# Antibody Fv mutants against a DUF302 domain-containing protein

The target was a DUF302 domain-containing protein from the Bacteroidota/Chlorobiota group.

Target sequence: MEMFIKSESRYNIIESASKIESALTEANWKIMHVHHLHNSLKNHGYEVLPVIVMEVCRPDYSVRMLSLDNERIYSSLMPCRLSIFKTSDGKTWISRMNSGALAKEAGGVTEEVMTLAFEEIEKILAPLTK

Starting Fv, with each chain numbered sequentially: VH: QVQLTESGPGLVAPSQSLSITCTVSGFSLTSNAIHWVRQPPGKGLEWLVVIFSSGDTYYNSALKSRLSISKDNSKSQVFLKMNSLQTDDTAMYYCARGLSIEYWGQGTTLTVSS VL: DIELTQSPATLSVTPGDSVSLSCRASQSVDQFLHWYQQKSHESPRLLIKYATQLQSGIPSRFSGSGSGTDFTLSINSVETEDFGMYFCQQGEDFPLTFGGGTKLEIK

The two are predicted to dock like this:
Amino acid sequence: MEMFIKSESRYNIIESASKIESALTEANWKIMHVHHLHNSLKNHGYEVLPVIVMEVCRPDYSVRMLSLDNERIYSSLMPCRLSIFKTSDGKTWISRMNSGALAKEAGGVTEEVMTLAFEEIEKILAPLTK
Amino acid sequence: QVQLTESGPGLVAPSQSLSITCTVSGFSLTSNAIHWVRQPPGKGLEWLVVIFSSGDTYYNSALKSRLSISKDNSKSQVFLKMNSLQTDDTAMYYCARGLSIEYWGQGTTLTVSS
Amino acid sequence: DIELTQSPATLSVTPGDSVSLSCRASQSVDQFLHWYQQKSHESPRLLIKYATQLQSGIPSRFSGSGSGTDFTLSINSVETEDFGMYFCQQGEDFPLTFGGGTKLEIK
């Protein structure tokens, strides 16, 4: 079982981030935060290849889980995170958790909500990847 | 049709602040990024900042301490503020849209003179 | 920062000549290199995007080539309205940067 899914982007890091933001917004997802990690590390004197982490949320899905006591434990995985990063061969990748597999272990409302979120994200990312 | 129009004060004294508005039409700020770029007289182009559809921003680090960008999606307006103006901030200021920066406003001139 | 070096700084030609303008990046920008024309007292006008793609409404005498670090804008049979400044710009990484420009002027 792979913990993460990684797909090669058709675009560079800046354009990948912009296209994902637009696609998520059109699908009624909220962009909660965008972390420009390589720039933050550079401000602390460290050099790494470009990496951006986007925190994204479908609020109605979040409410369904966070309104229930037993399901709130999964808040440590919320909001959904998409990582866009460059490797030394010049390729740009989009990484995310294999949350569909985790959903099966959770069962109940958590399984239903996490499966919906996972499938929507994968559908949104598909046209942006190779 | 896509349009961007800058409006600003024209002439400003040194040490004062600049406030420029970019008004856009023909597209939505909720799905498009806007850049600010300036050009001193007779010189090249300097990229200043971008604001993404999400409201996330990235500033040119050389100017970051003096720049602020914000927007109002419902009014189709983007706002640039620059503090502590000096004479070498004299330039044409453009707002522009797109991943390849394909749509540019007409520009607005800022002169910083005592 | 990714530096873009344009050469020559000035190119003097007669209408009808064919010319090539060079842009060299300090590190690879892949295909994320764009070309602009700027005439006196006007805003920049996108000519070529992504190194080779002609922007809609731009005459076919303009073309772009290259990838990585070395890029060329070509103008076949220069017309009088083509005189002005030409800039390259990279969209690979922040900060976005422009070249210093090439002035195309009448001989």
């Amino acid at each position: 079982m792979e913990m993460f899914i990684k797909s090669e982007s058709r675009y560079n890091i800046i354009e990948s981030a912009s296209k994902i933001e637009s696609a998520l917004t059109e699908a009624n997802w909220k962009i909660m935060h965008v972390h420009h990690l390589h720039n933050s590390l550079k401000n602390h004197g460290y050099e790494v290849l470009p990496v951006i982490v986007m925190e994204v949320c479908r609020p109605d899905y979040s409410v369904r889980m966070l309104s229930l006591d037993n399901e709130r434990i999964y808040s440590s995985l919320m909001p959904c995170r998409l990582s866009i990063f460059k490797t030394s061969d010049g390729k740009t990748w989009i990484s995310r958790m294999n949350s569909g597999a985790l959903a099966k272990e959770a069962g109940g409302v958590t399984e239903e909500v996490m499966t919906l979120a996972f499938e929507e994200i994968e559908k949104i990312l598909a046209p942006l990847t190779k | 049709q896509v349009q961007l129009t800058e409006s600003g004060p024209g002439l400003v004294a040194p040490s004062q602040s600049l406030s420029i508005t970019c008004t856009v039409s023909g597209f939505s700020l909720t799905s498009n990024a806007i850049h600010w770029v300036r050009q001193p007289p007779g010189k090249g182009l300097e990229w200043l900042v971008v604001i993404f559809s999400s409201g996330d921003t990235y500033y040119n680090s050389a100017l970051k301490s003096r720049l602020s960008i914000s927007k109002d999606n419902s009014k189709s307006q983007v706002f640039l503020k620059m503090n502590s103006l000096q004479t070498d901030d004299t330039a044409m200021y453009y707002c522009a849209r797109g991943l390849s920066i394909e749509y540019w406003g007409q520009g607005t001139t800022l002169t910083v003179s005592s | 920062d990714i530096e873009l070096t344009q050469s020559p700084a000035t190119l003097s030609v007669t209408p009808g000549d064919s010319v090539s303008l060079s842009c060299r990046a300090s590190q690879s920008v892949d295909q994320f290199l764009h070309w602009y024309q700027q005439k006196s007292h006007e805003s920049p006008r996108l000519l070529i995007k992504y190194a080779t793609q002609l922007q809609s409404g731009i005459p076919s005498r303009f073309s772009g080539s290259g990838s990585g670090t070395d890029f060329t804008l070509s103008i076949n049979s220069v017309e009088t309205e083509d005189f002005g400044m030409y800039f390259c710009q990279q969209g690979e990484d922040f900060p976005l940067t422009f070249g210093g420009g090439t002035k195309l002027e009448i001989k």

All structures and effects on binding described here were computed from predicted models of the interface, and none was measured.

## 1. Light positions 32 and 96

Changing F to L at light position 32 and L to T at light position 96 sharply lowered predicted affinity relative to the starting design. Light F32, in CDR-L1, had rested against target N12 and E15, while light L96, in CDR-L3, only grazed target I14. Both replacements were smaller, but the mutant could not be placed reliably on the target, and neither could be blamed individually.

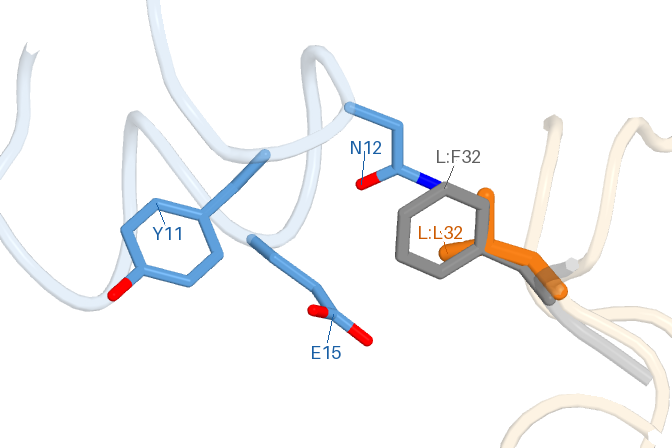
Light F to L at position 32, overlaid on the earlier pose near target Y11, N12 and E15, with the old side chain gray, the new one orange and target residues blue. Throughout, dashed lines are the polar contacts of just the one model drawn; some don't hold up in repeat predictions, and the text doesn't count them.

## 2. Heavy position 56 and light position 92

D to Q at heavy position 56, together with E to Y at light position 92, was computed to be highly unfavorable. Heavy D56 had touched target V34 and hydrogen-bonded to target H36, despite lying near the like-charged target E21. Light E92 had hydrogen-bonded to target N12 and formed a salt bridge with target K86. Tyrosine cannot keep that charge pairing, a possible cost, but no dependable model emerged to separate the changes.

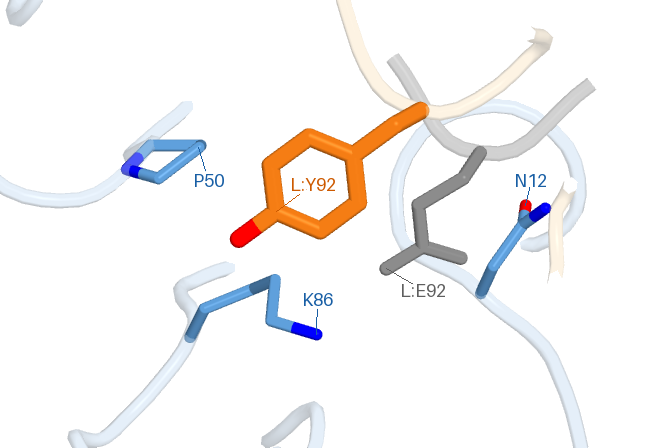
Light E to Y at position 92, with target N12, P50 and K86.

## 3. Heavy position 31

S to T at heavy position 31, in CDR-H1, left predicted affinity essentially unchanged. The backbone of heavy S31 had hydrogen-bonded to target S22, whereas threonine made no consistent contact. That bond apparently mattered little here, and the change was not kept.

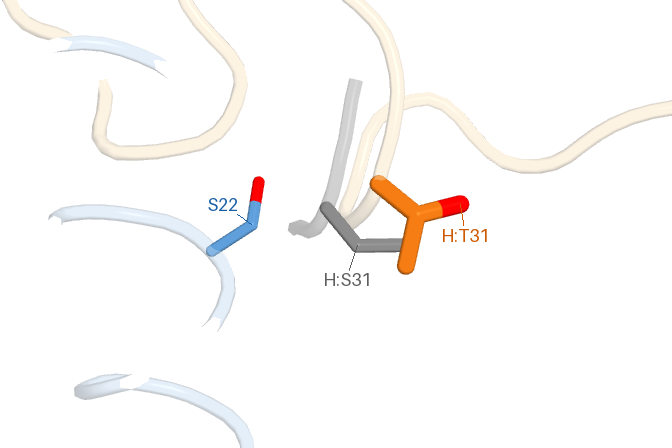
Heavy S to T at position 31, with target S22.

## 4. Heavy position 54 and light position 32

With S to I at heavy position 54 and F to L at light position 32, predicted affinity fell steeply. Heavy S54, in CDR-H2, had hydrogen-bonded to target E21 and lain against target I31. Isoleucine offered no hydroxyl for that bond, and leucine removed the ring beside target N12 and E15. The binding mode became uncertain, and either change could have been responsible.

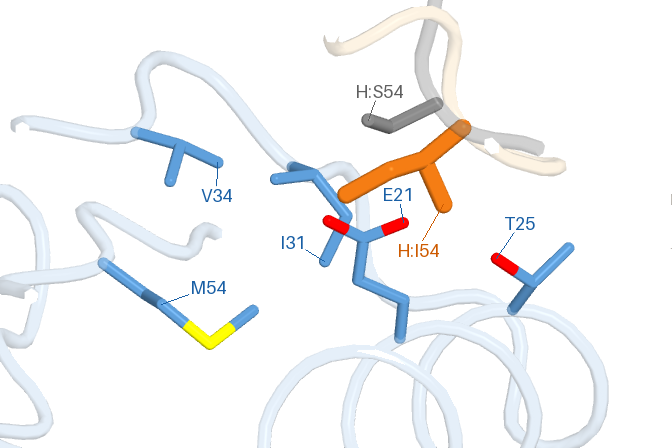
Heavy S to I at position 54, overlaid on the earlier pose near target E21, T25, I31, V34 and M54.

## 5. Heavy position 99

Changing L to F at heavy position 99, in CDR-H3, raised predicted affinity. Leucine had contacted target E15 and K19, while phenylalanine lay against I14, E15 and S18 of the same helix. The broad ring probably covered this surface better, including the hydrophobic I14.

Elsewhere, heavy S31 gained a hydrogen bond to target E26, and heavy S53 gained one to target S22. Heavy D56 lost its bond to target H36, and packing was lost between heavy Y58 and target N39 and between light F32 and target E15. This mutant became the current lead.

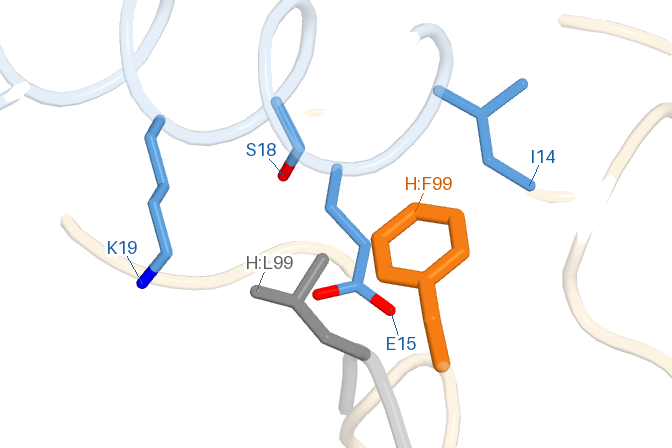
Heavy L to F at position 99, with target I14, E15, S18 and K19.

## 6. Heavy position 52 and light position 93

The combination of F to Y at heavy position 52 and D to E at light position 93 was predicted to be very harmful. Heavy F52 had packed against target S18 and E21. Tyrosine kept E21 but left S18 for target V34 and H36, hydrogen-bonding to the latter. Light D93 had hydrogen-bonded to target H38, whereas the longer glutamate merely brushed target I14. Heavy S31 and S53 also switched bonding partners. The new bonds apparently did not repay the losses, though each change's share was unresolved.

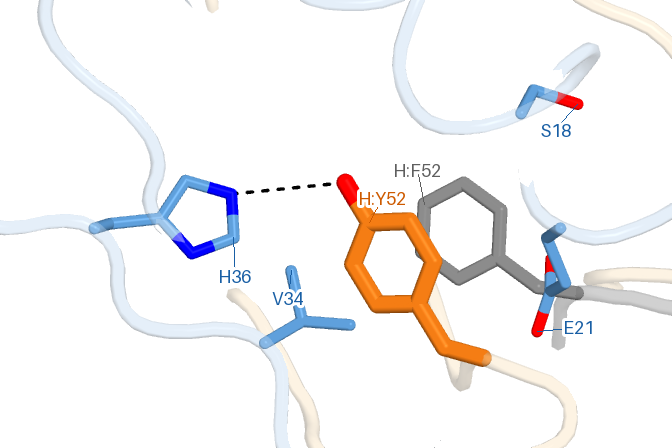
Heavy F to Y at position 52, with target S18, E21, V34 and H36.

## 7. Light position 32

Predicted affinity was lower than that of the current lead after changing F to M at light position 32. Both side chains packed against target N12, so the contacts alone did not explain the decline. A flat, rigid ring may have suited this surface better than a flexible chain.

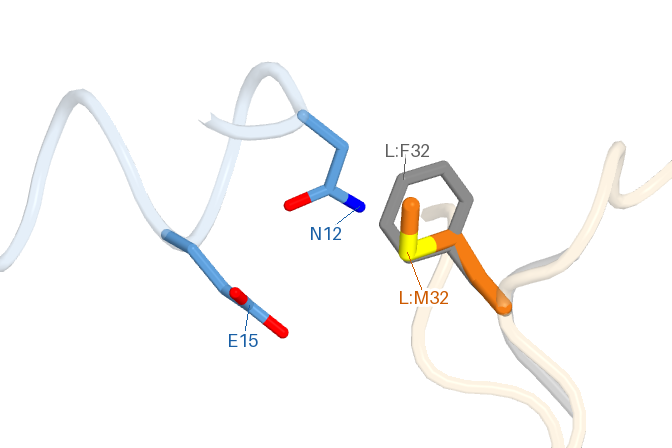
Light F to M at position 32, with target N12 and E15.

## 8. Light position 91

G to D at light position 91, in CDR-L3, was computed to be unfavorable. Aspartate retained glycine's backbone hydrogen bond to target N12 and added another to the same residue. It also brought a negative charge near target E15, and that repulsion may have outweighed the added bond.

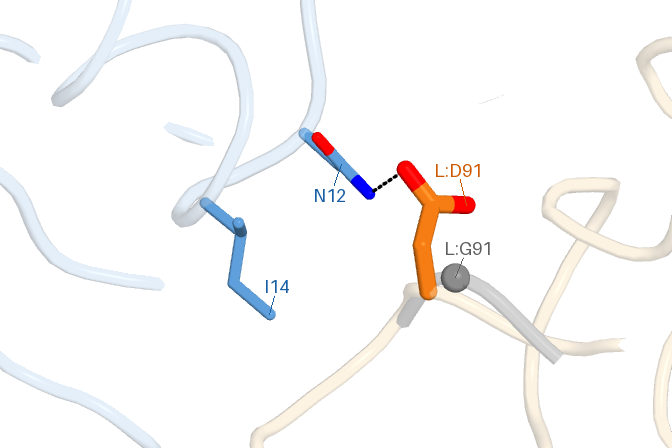
Light G to D at position 91, with target N12 and I14.

## 9. Heavy position 54

Predicted affinity dropped markedly on changing S to T at heavy position 54. Serine had hydrogen-bonded to target E21 while fitting against E21 and I31. The mutant had no trustworthy placement. Because threonine keeps a hydroxyl, its extra methyl group was the likely obstacle.

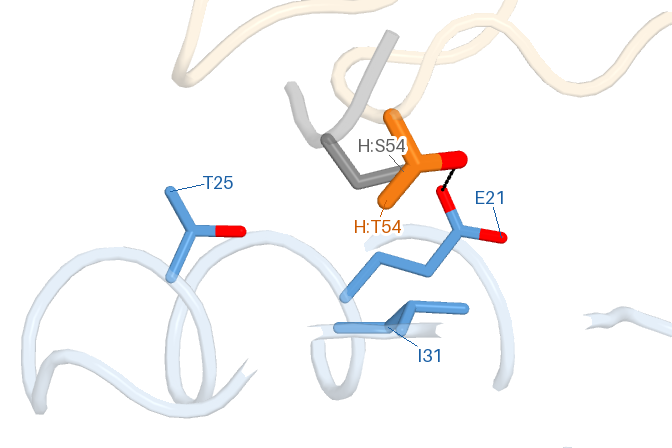
Heavy S to T at position 54, with target E21, T25 and I31.

## 10. Heavy position 52

F to R at heavy position 52 gave much lower predicted affinity. The phenyl ring had covered target S18 and E21. Arginine could in principle pair with E21, but no convincing complex was obtained, suggesting that nonpolar packing served this site better than a complementary charge.

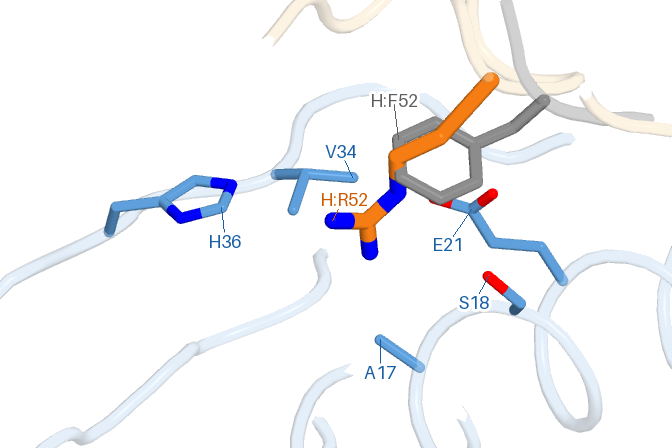
Heavy F to R at position 52, with target A17, S18, E21, V34 and H36.

## 11. Heavy position 53

Changing S to D at heavy position 53 was predicted to be severely harmful. Serine had sat against target S22 and hydrogen-bonded to it, while the mutant's orientation could not be established. Aspartate lacks a donor hydroxyl and may have been repelled by the neighboring target E21.

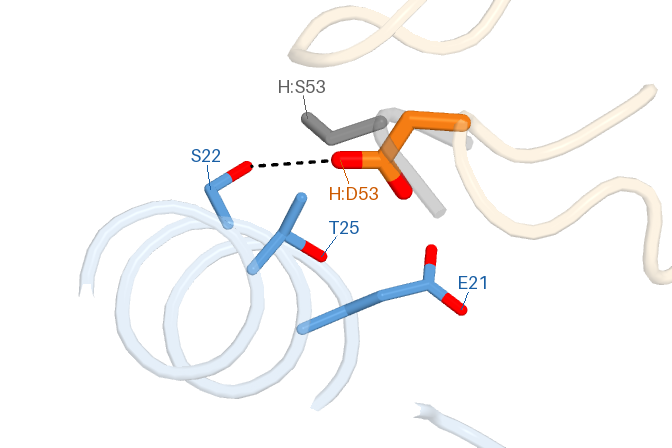
Heavy S to D at position 53, with target E21, S22 and T25.

## 12. Light positions 32 and 50

Together, F to Y at light position 32 and Y to E at light position 50 were predicted to be harmless, with no clear benefit. Light Y32 preserved the aromatic packing against target N12. Light Y50, in CDR-L2, had touched and hydrogen-bonded to target E15, and glutamate replaced this with a nearby like charge. The contacts did not explain why this was tolerated, and offsetting effects remained possible. The current lead was retained.

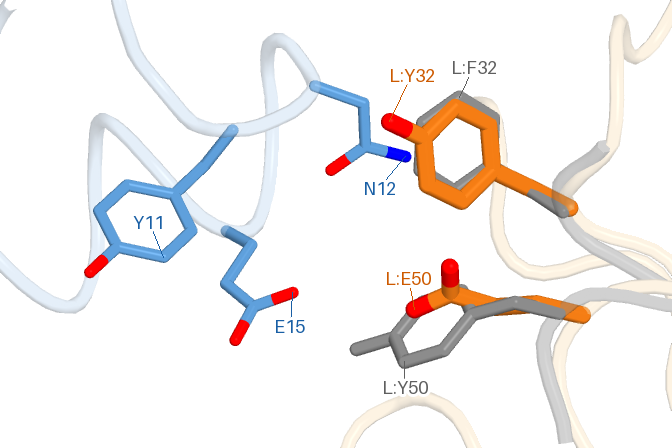
Light F to Y at position 32 and Y to E at position 50, with target Y11, N12 and E15.

## 13. Heavy positions 30 and 33

With T to H at heavy position 30 and A to L at heavy position 33, both in CDR-H1, predicted affinity rose substantially. Heavy T30 had only skimmed target S22, T25 and E26. Histidine packed against target T25, formed backbone-involving hydrogen bonds with it, and bonded to target N28. Heavy L33, like the alanine before it, scarcely reached target S18.

Heavy S53 traded its earlier contacts with target S22 for bonds to target T25 and the E21 backbone. Heavy S31 settled against target E26, and heavy D56 left target V34. Histidine's ring, able to donate and accept hydrogen bonds, plausibly suited this polar helix end, but leucine could also have shaped the loop. Both changes were carried into the current lead.

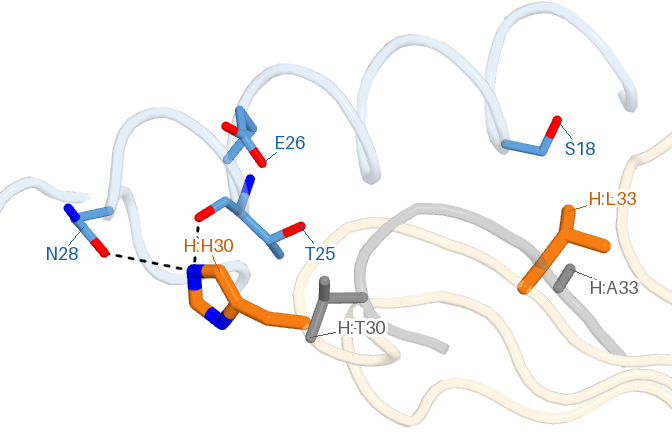
Heavy T to H at position 30 and A to L at position 33, with target S18, T25, E26 and N28.

## 14. Heavy positions 33 and 99

Reverting L to A at heavy position 33 and F to L at heavy position 99 made predicted affinity far lower. Heavy A33 made no persistent contact, and heavy L99 returned to target E15 and K19, giving up I14 and S18. Heavy D56 and Y58 recovered earlier contacts, but heavy H30 lost its hydrogen bonds to target T25 and N28. Those bonds therefore seemed to depend on one or both of the larger side chains.

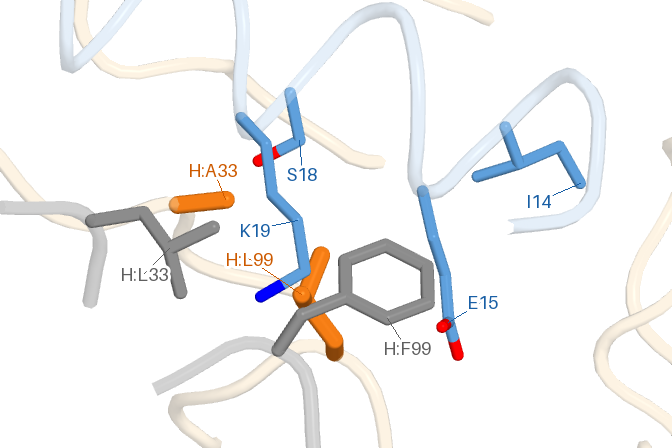
Heavy F to L at position 99 and L to A at position 33, with target I14, E15, S18 and K19.

## 15. Heavy position 54

S to T at heavy position 54, now made in the current lead carrying heavy H30 and L33, was computed to be strongly unfavorable. Threonine packed against target E21 and I31 but lacked serine's hydrogen bond to E21. Heavy H30 also lost its bonds to target T25 and N28. As in mutant 9, a branched side chain appeared to fit poorly.

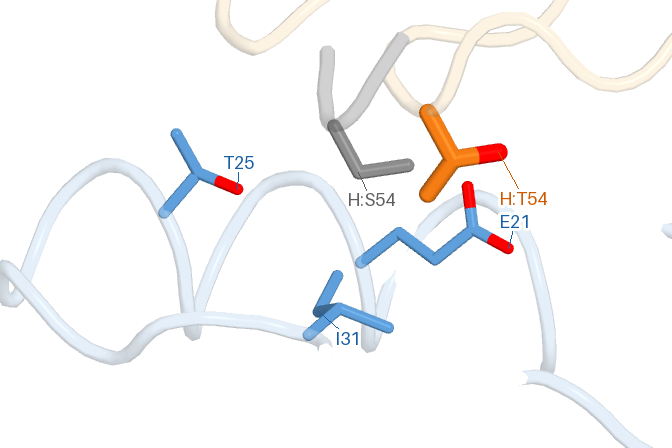
Heavy S to T at position 54, with target E21, T25 and I31.

## 16. Light position 93

Changing D to S at light position 93 caused a large fall in predicted affinity. Both residues made only marginal contact with target I14, leaving no local explanation. Heavy H30 lost its bond to target N28, and heavy S53 its bonds to the backbone of target E21 and S22, hinting at an indirect effect on the Fv's position.

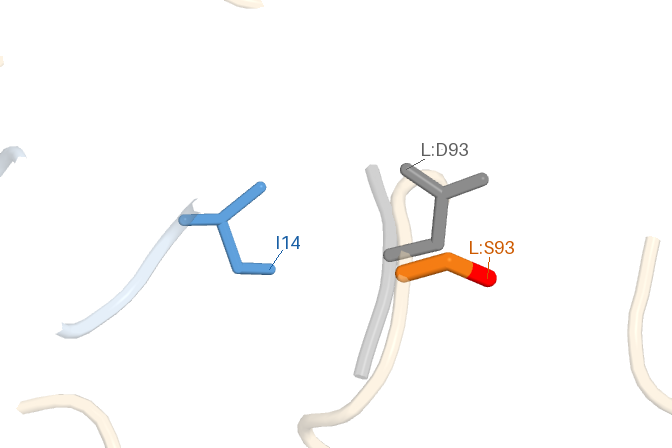
Light D to S at position 93, with target I14.

## Final design and the target's preferences

Mutant 13 was the best overall, with far higher predicted affinity than the start and a confidently modelled interface. It carried T to H at position 30, A to L at position 33 and L to F at position 99, all in the heavy chain.

Final sequence: VH: QVQLTESGPGLVAPSQSLSITCTVSGFSLHSNLIHWVRQPPGKGLEWLVVIFSSGDTYYNSALKSRLSISKDNSKSQVFLKMNSLQTDDTAMYYCARGFSIEYWGQGTTLTVSS VL: DIELTQSPATLSVTPGDSVSLSCRASQSVDQFLHWYQQKSHESPRLLIKYATQLQSGIPSRFSGSGSGTDFTLSINSVETEDFGMYFCQQGEDFPLTFGGGTKLEIK

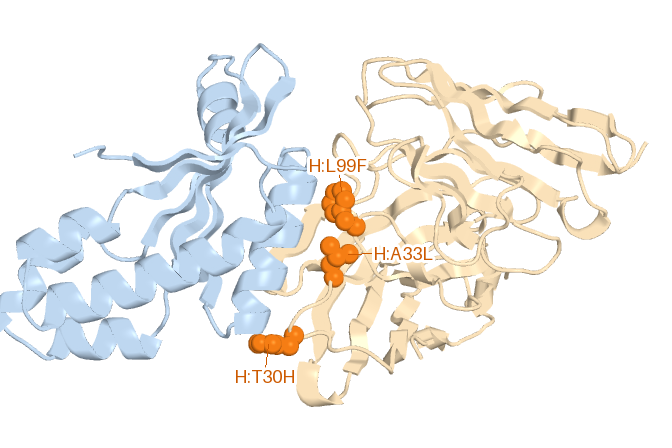
The final complex, with the target pale blue, the Fv pale orange and side chains differing from the start shown as orange spheres.

The predictions favored aromatic rings along the target helix, with heavy F99 against I14, E15 and S18, and heavy F52 against S18. They favored small hydroxyl side chains at heavy 53 and 54, bonding around target E21 to T25, and heavy H30 with L33, the histidine reaching target T25 and N28. In the light chain, they favored a ring at 32 and glycine at 91 beside target N12, and aspartate at 93. Light E92, paired with target K86, remained in place but was never tested alone.

The predictions argued against branching at heavy 54, arginine at heavy 52, methionine at light 32, and added negative charge at heavy 53 or light 91. An extra hydrogen bond offered no assurance of higher predicted affinity, and the favored designs preserved packing and polar contacts along the whole helix.